# A nanobody against an Anaerolineales thioesterase

Target, a thioesterase from Anaerolineales bacterium: MQRDDFSFWHRYQLNLHEVGGDGSLHDFHAVQLANAALSHFLRAHDCQLARLGTPPYFRTRWVTVELNPPAPFDSWLEFGVRVAGINEARVHFEVVAYRPDVVEPVLICQLEWEQVDRAGRPAPLTAAQIANLTGRAT

Starting nanobody, numbered sequentially along the chain: DVQLVESGGGLVQPGGSLRLSCAASESIVSRNDMAWYRQGPGEQRELVAVIFISGGLVYADSVKGRFTISRDNAKNMVYLLMSNLRPEDTAVYYCNRLLPTPWGQGTQVTVSS

In silico complex, binder last:
Amino acid sequence: MQRDDFSFWHRYQLNLHEVGGDGSLHDFHAVQLANAALSHFLRAHDCQLARLGTPPYFRTRWVTVELNPPAPFDSWLEFGVRVAGINEARVHFEVVAYRPDVVEPVLICQLEWEQVDRAGRPAPLTAAQIANLTGRAT
Amino acid sequence: DVQLVESGGGLVQPGGSLRLSCAASESIVSRNDMAWYRQGPGEQRELVAVIFISGGLVYADSVKGRFTISRDNAKNMVYLLMSNLRPEDTAVYYCNRLLPTPWGQGTQVTVSS
Repeated sequence: MQRDDFSFWHRYQLNLHEVGGDGSLHDFHAVQLANAALSHFLRAHDCQLARLGTPPYFRTRWVTVELNPPAPFDSWLEFGVRVAGINEARVHFEVVAYRPDVVEPVLICQLEWEQVDRAGRPAPLTAAQIANLTGRAT
Repeated sequence: DVQLVESGGGLVQPGGSLRLSCAASESIVSRNDMAWYRQGPGEQRELVAVIFISGGLVYADSVKGRFTISRDNAKNMVYLLMSNLRPEDTAVYYCNRLLPTPWGQGTQVTVSS
């Protein structure tokens, strides 16, 4: 996985509470930050998928997180976000975070979401949703 | 090195049919979810049909029941069979990966009496 795999970027400066005593990023904060970056991606792609109380809904099917070398608490992180795949009702996002000028990512997060109807059954993405997810950010 | 070449467009009467073809370089078709898009005069490009690697299909509401997307992995080809064409289907049609690379020139479809 390389920086060139991503065209959407979001910068974030770590807060003190997000790192441990050794300066490493806590796993639950890593997931929280990855989701925040994903929200910025979705907004930039005109994909306000999580409109409160309005079906169809997205639910998380699974999340994986890989944490690498410590990220000092006042460091800037550069978050890359991309859609890695779509399969009917499911969307696979990749979210990575880098320190500036460092080749190795400090965070690699994979997320799979599934769109469901009011009854909780898989609801395939529409052509419009797919076009927004896979189009250019503005 | 990716190249996508659309062909098969033309002038057709309402209710007519056309079959568009997309020739892709190398093994792009077998390794990617593929799609057809279209862009009418002064309009934004819109997604028309998707064929996923899994074989799943998605169509825009405006073309459901009239258009069929398919592919031939061995020939690196994607097709769009358009039937019962309407004047509002007039557009330049493009194929691409669902996560798009640079666009080809497209192929013009004109539906007019």

Every structure and outcome here comes from computer prediction rather than from an experiment.

## CDR2 and CDR3 at the target's strand and helix

How does p.Phe52Asn + p.Leu99Asn compare with the starting design, the first reference? The binder's Phe52, in CDR2, rests against target Ile86 and Asn87, and its Leu99, in CDR3, against target Thr134.

Prediction: The pair is expected to hurt. No reliable binding arrangement emerges, perhaps because two small amides poorly replace nonpolar surface.

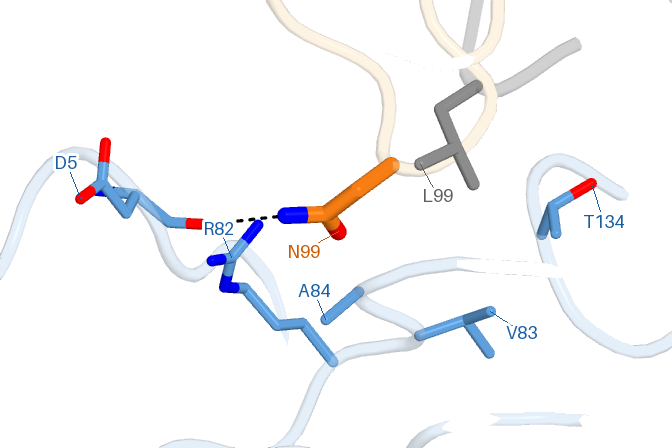
p.Leu99Asn near target Val83, Ala84 and Thr134, with the old side chain gray, the new one orange and the target blue. The close-ups each come from a single predicted structure, whose polar contacts are dashed; the text goes by what most predictions agree on, which may be fewer bonds.

What does p.Ser54Tyr + p.Tyr59Trp do? These CDR2 residues only graze the target, Ser54 at Asn87 and Tyr59 at Ala127.

Prediction: Modelled binding is weaker, and the nanobody's placement is uncertain. Larger rings may fit badly at these margins.

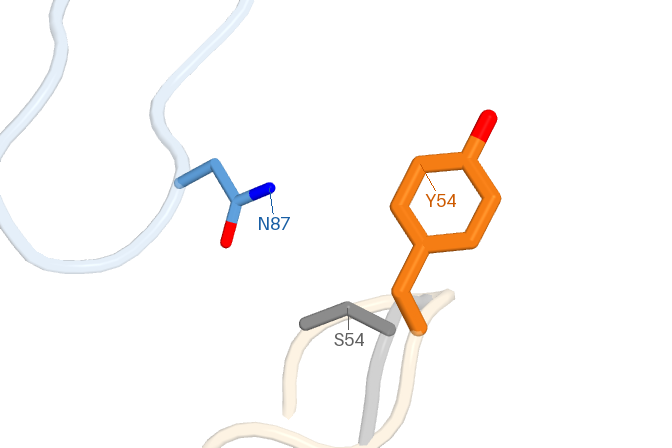
p.Ser54Tyr laid onto the earlier pose beside target Asn87.

How does p.Ile53Thr + p.Leu57Pro + p.Pro100Tyr fare? Ile53 and Leu57 in CDR2 make no lasting contact, while Pro100 in CDR3 brushes target Thr134.

Prediction: This mutant is inferior by the score and cannot be positioned reliably. Adding one proline and removing another could disturb the loops, but the contacts offer no explanation.

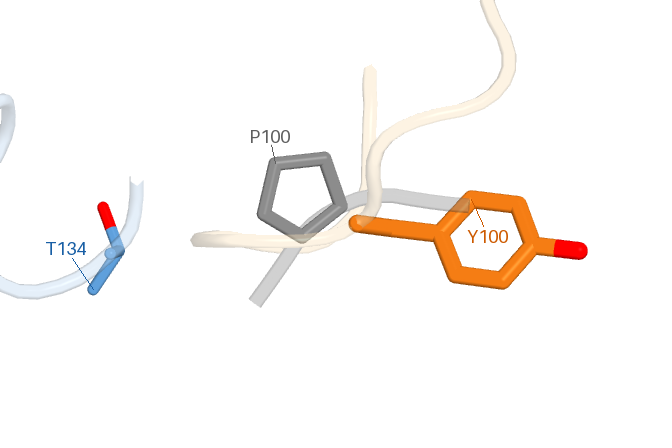
p.Pro100Tyr laid onto the earlier pose near target Thr134.

What follows from p.Phe52Leu + p.Leu98Asn? Phe52 covers target Ile86 and Asn87, and Leu98 in CDR3 leans on Ile130 of the target's helix.

Prediction: The combination is expected to hurt greatly, and no clear complex forms. Losing both a ring and a greasy side chain probably leaves the two target isoleucines poorly covered.

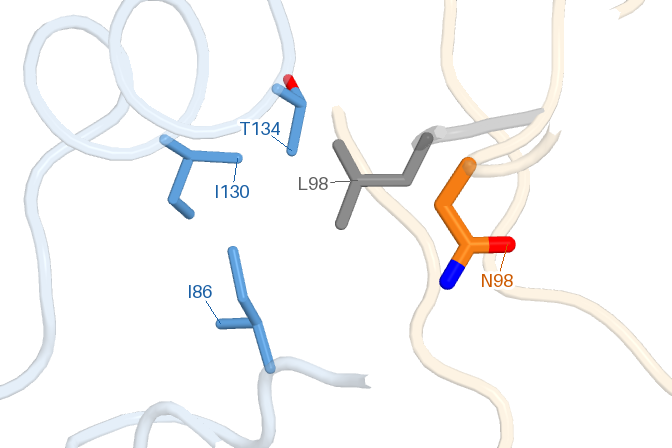
p.Leu98Asn laid onto the earlier pose among target Ile86, Ile130 and Thr134.

What about p.Ser54Leu + p.Val58Gln? Ser54 just reaches target Asn87, and Val58 in CDR2 sits against target Ala127 and Ile130.

Prediction: Computed binding is much weaker, with the orientation unresolved. Glutamine may be too polar for that helix face, or leucine too bulky at position 54.

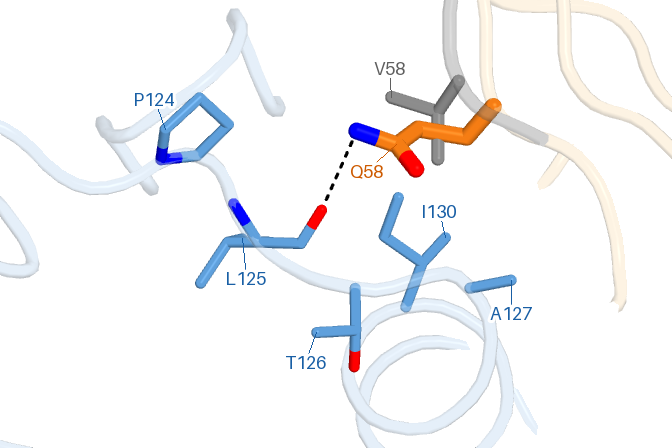
p.Val58Gln near target Thr126, Ala127 and Ile130.

## CDR2 around target Asn87 and Glu88

What is the effect of p.Gly56Arg + p.Pro100Ala? Gly56 in CDR2 lightly touches target Glu88, as Pro100 does target Thr134.

Prediction: The pair is predicted to be harmless but no real gain, so the reference stays. Arg56 forms a salt bridge with target Glu88, lies against Pro124 and hydrogen-bonds to the backbone of Leu125. Ala100 makes no stable contact. The binder's Tyr37 gains a hydrogen bond to target Thr134 and its Leu99 meets target Gly85, but its Val58 loses target Ile130. Gains and losses may cancel.

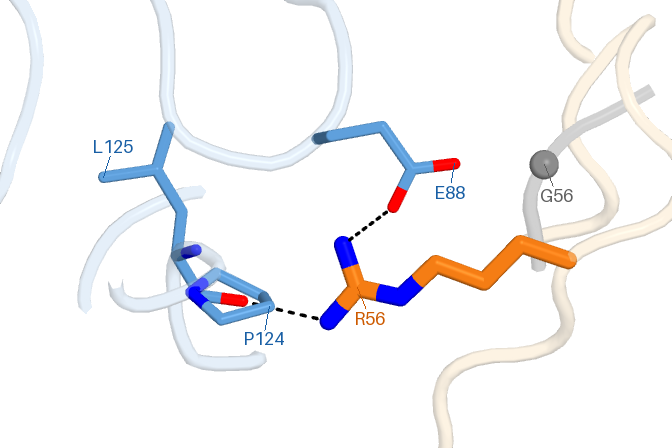
p.Gly56Arg with target Glu88, Pro124 and Leu125.

How does p.Ser54Val + p.Gly56Glu compare? Ser54 and Gly56 skim target Asn87 and Glu88, respectively.

Prediction: The mutations are expected to be harmful, and the model finds no dependable fit. Glu56 may be repelled by target Glu88, though Val54 could contribute too.

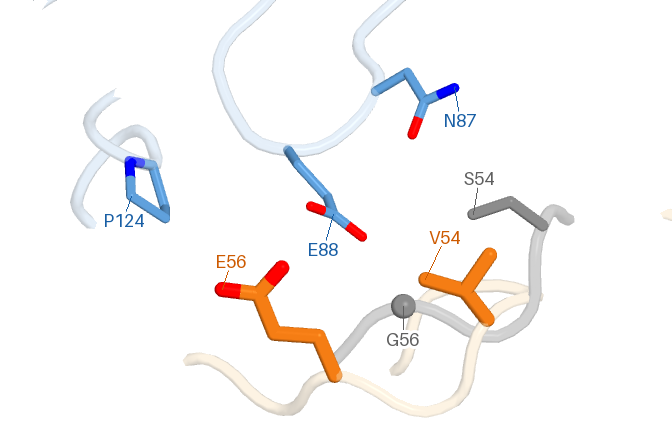
p.Gly56Glu + p.Ser54Val near target Asn87, Glu88 and Pro124.

What comes of p.Ile53Thr + p.Gly56Ser + p.Pro100Arg? Ile53 has no regular partner, Gly56 grazes target Glu88, and Pro100 grazes target Thr134.

Prediction: The reference is superior by the score. The mutant's position is poorly defined, and such faint original contacts do not reveal why.

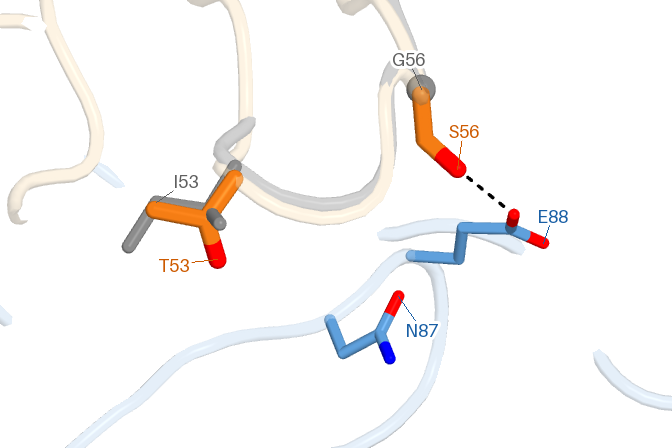
p.Gly56Ser + p.Ile53Thr near target Asn87 and Glu88.

What does p.Phe52Trp + p.Gly56Ser do? Phe52 lies on target Ile86 and Asn87, with Gly56 at the edge of target Glu88.

Prediction: Modelled binding is much stronger, and this mutant becomes the reference. Trp52 keeps both partners and adds target Glu88 and Ile130, while Ser56 still only grazes Glu88. The larger ring plausibly bridges the target's strand and helix, although serine's share is not separated out.

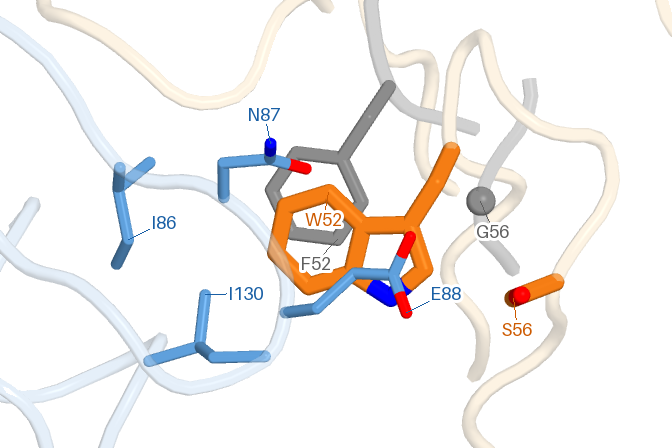
p.Phe52Trp + p.Gly56Ser with target Ile86, Asn87, Glu88 and Ile130.

What happens with p.Trp52Phe + p.Pro100Arg? Trp52 spans target Ile86, Asn87, Glu88 and Ile130, whereas Pro100 now has no consistent contact.

Prediction: This is expected to hurt badly, and the complex becomes uncertain. Ser56 is still present, so it is not enough alone to hold the gain. The smaller ring is a likely cause, though Arg100 arrives with it.

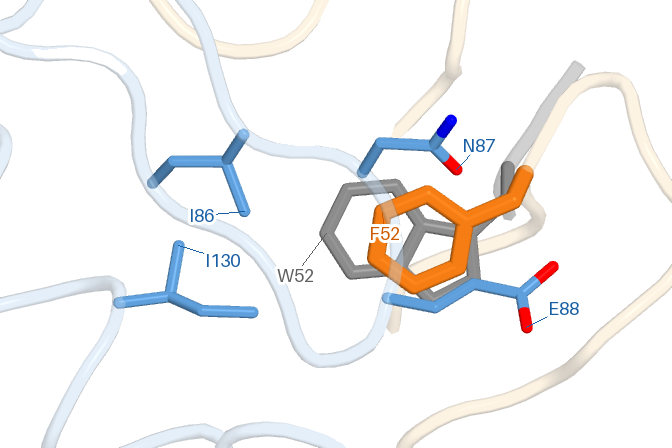
p.Trp52Phe with target Ile86, Asn87, Glu88 and Ile130.

## CDR1, CDR2 and CDR3 along the target's strand

How does p.Leu99Ser + p.Pro100Gly fare? In this reference Leu99 rests on Val83 of the target's strand, and Pro100 has no steady partner.

Prediction: The mutant is far inferior by the score and has no trustworthy placement. Serine gives up nonpolar bulk, and glycine may loosen CDR3.

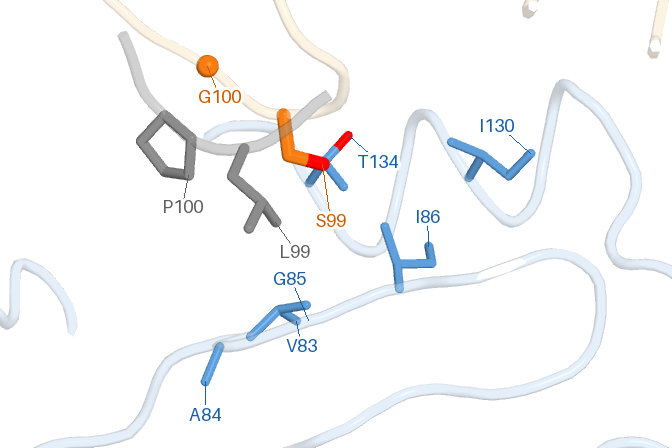
p.Leu99Ser + p.Pro100Gly laid onto the earlier pose near target Val83, Ala84, Ile86 and Thr134.

What about p.Asp33Asn + p.Leu57Thr? Asp33 in CDR1 brushes target Ile86, and Leu57 makes no lasting contact.

Prediction: The pair is expected to help, and both mutations enter the reference. Asn33 hydrogen-bonds to the backbone of target Ile86 and to Asn87, while Thr57 stays out of steady contact. The binder's Tyr37 bonds to target Thr134 and its Leu99 settles on target Ala84, though its Leu98 eases off target Ile86 and Ile130. An amide can donate hydrogen bonds where a charged carboxylate cannot, which may explain the gain, but neither mutation is tested alone.

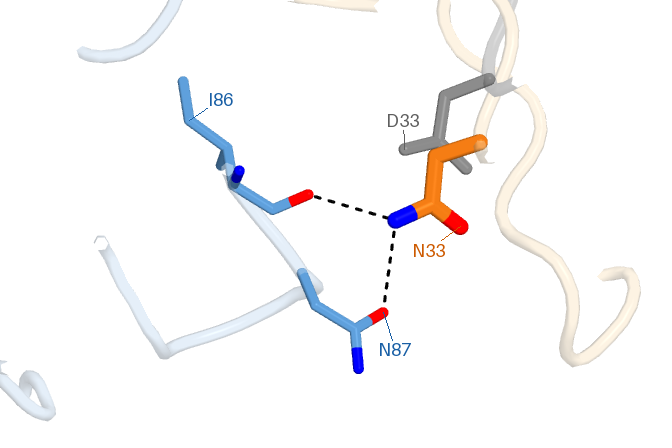
p.Asp33Asn with target Ile86 and Asn87.

What follows from p.Trp52Pro + p.Tyr59Val + p.Leu98Asp? Trp52 covers target Ile86, Asn87, Glu88 and Ile130. Tyr59 grazes target Ala127, and Leu98 lightly touches target Ile86, Ile130 and Thr134.

Prediction: Computed binding is far weaker, and the nanobody sits differently. Only glancing contacts remain at these positions: Pro52 with target Ile86, Val59 with target Ala127, and Asp98 with target Ser7, Val83 and Thr134. Removing the ring and putting a charge beside nonpolar residues probably undermines the original fit.

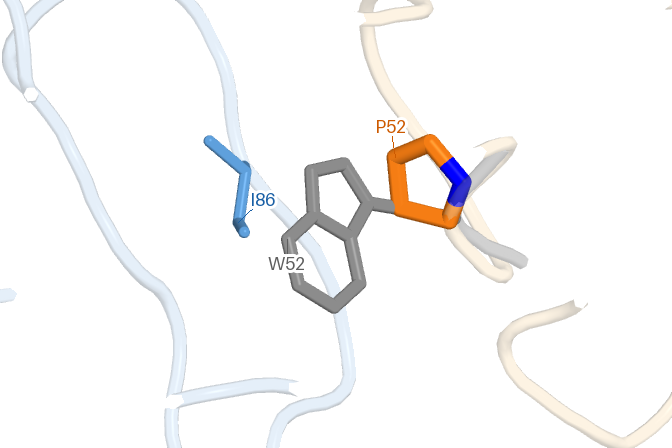
p.Trp52Pro near target Ile86, with the old binder laid onto the new pose.

How does p.Asn33Glu + p.Val50Tyr compare? Asn33 hydrogen-bonds to target Asn87 and the Ile86 backbone, and Val50 in CDR2 just reaches target Ile130.

Prediction: The pair is expected to be very harmful, leaving no convincing arrangement. Glutamate lacks the amide's donor group, and tyrosine may crowd the interface.

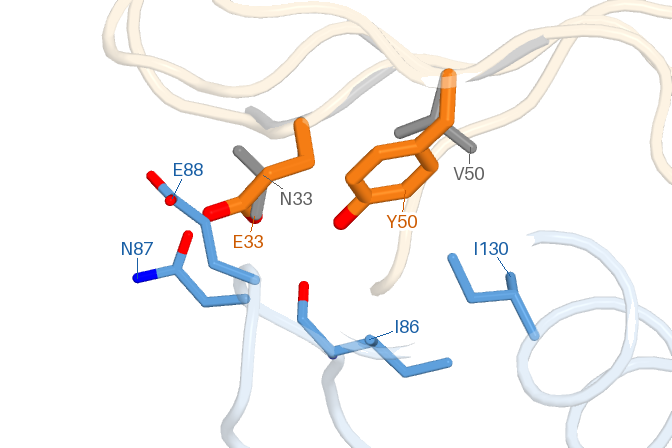
p.Asn33Glu + p.Val50Tyr laid onto the earlier pose near target Ile86, Asn87, Glu88 and Ile130.

What does p.Ile53Thr + p.Leu99Ile + p.Pro100Arg do? Ile53 has no stable contact, Leu99 lies on target Ala84, and Pro100 skims target Val83.

Prediction: Modelled binding is stronger, and this mutant becomes the reference. Ile99 extends along target Ala84, Gly85 and Ile86, Thr53 brushes target Asn87, and Arg100 finds no steady partner. The binder's Leu98 regains target Ile86 and Ile130 and its Val58 meets target Thr126, while its Tyr37 loses the bond to target Thr134. Isoleucine's branching may suit the strand, though the three mutations share the credit. Thr53 and Arg100 also occur in earlier, inferior mutants, so their value may depend on their surroundings.

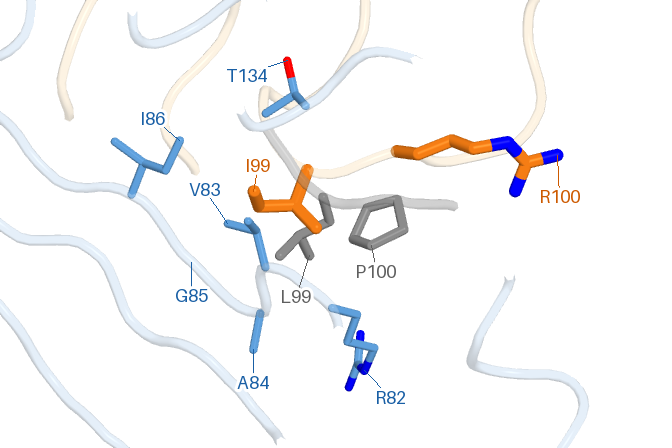
p.Leu99Ile + p.Pro100Arg near target Val83, Ala84, Gly85 and Ile86.

## The whole interface

The best design carries p.Asp33Asn + p.Phe52Trp + p.Ile53Thr + p.Gly56Ser + p.Leu57Thr + p.Leu99Ile + p.Pro100Arg. Its predicted binding is much stronger than the starting design's, and its interface is modelled with confidence.

Final nanobody: DVQLVESGGGLVQPGGSLRLSCAASESIVSRNNMAWYRQGPGEQRELVAVIWTSGSTVYADSVKGRFTISRDNAKNMVYLLMSNLRPEDTAVYYCNRLIRTPWGQGTQVTVSS

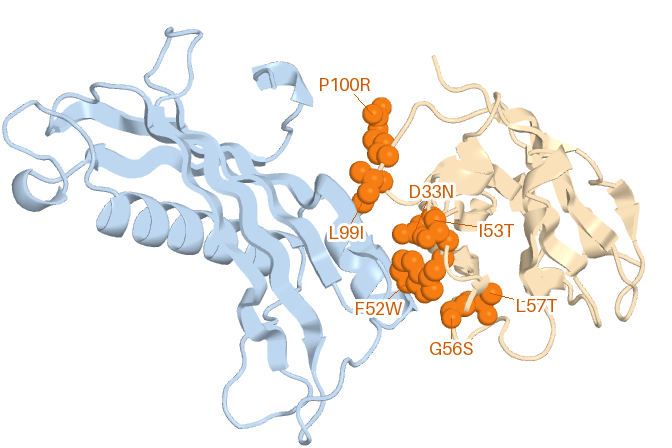
The final complex, with the target pale blue, the binder pale orange and side chains that differ from the start as orange spheres.

What does this target want from a binder? The predictions favor nonpolar cover over its strand at Ala84 to Ile86 and its helix at Ala127 to Ala131. On the binder, that means a broad tryptophan at 52 reaching both, and aliphatic side chains elsewhere: Leu98 across the target's Ile86 and Ile130, Ile99 along the strand, and Val58 and framework Leu47 on the helix side.

Around that patch, they favor neutral hydrogen-bonding groups. The binder's Asn33 pairs with target Asn87 and the Ile86 backbone, its Ser54 with target Glu88, and its framework Gln44 with target Arg136.

The predictions disfavor mutants with a smaller residue at binder position 52, polar residues at 58, 98 or 99, larger ones at 50 or 54, or glutamate at 33 or 56. Because every mutant combines mutations, these are patterns rather than proven single-residue effects.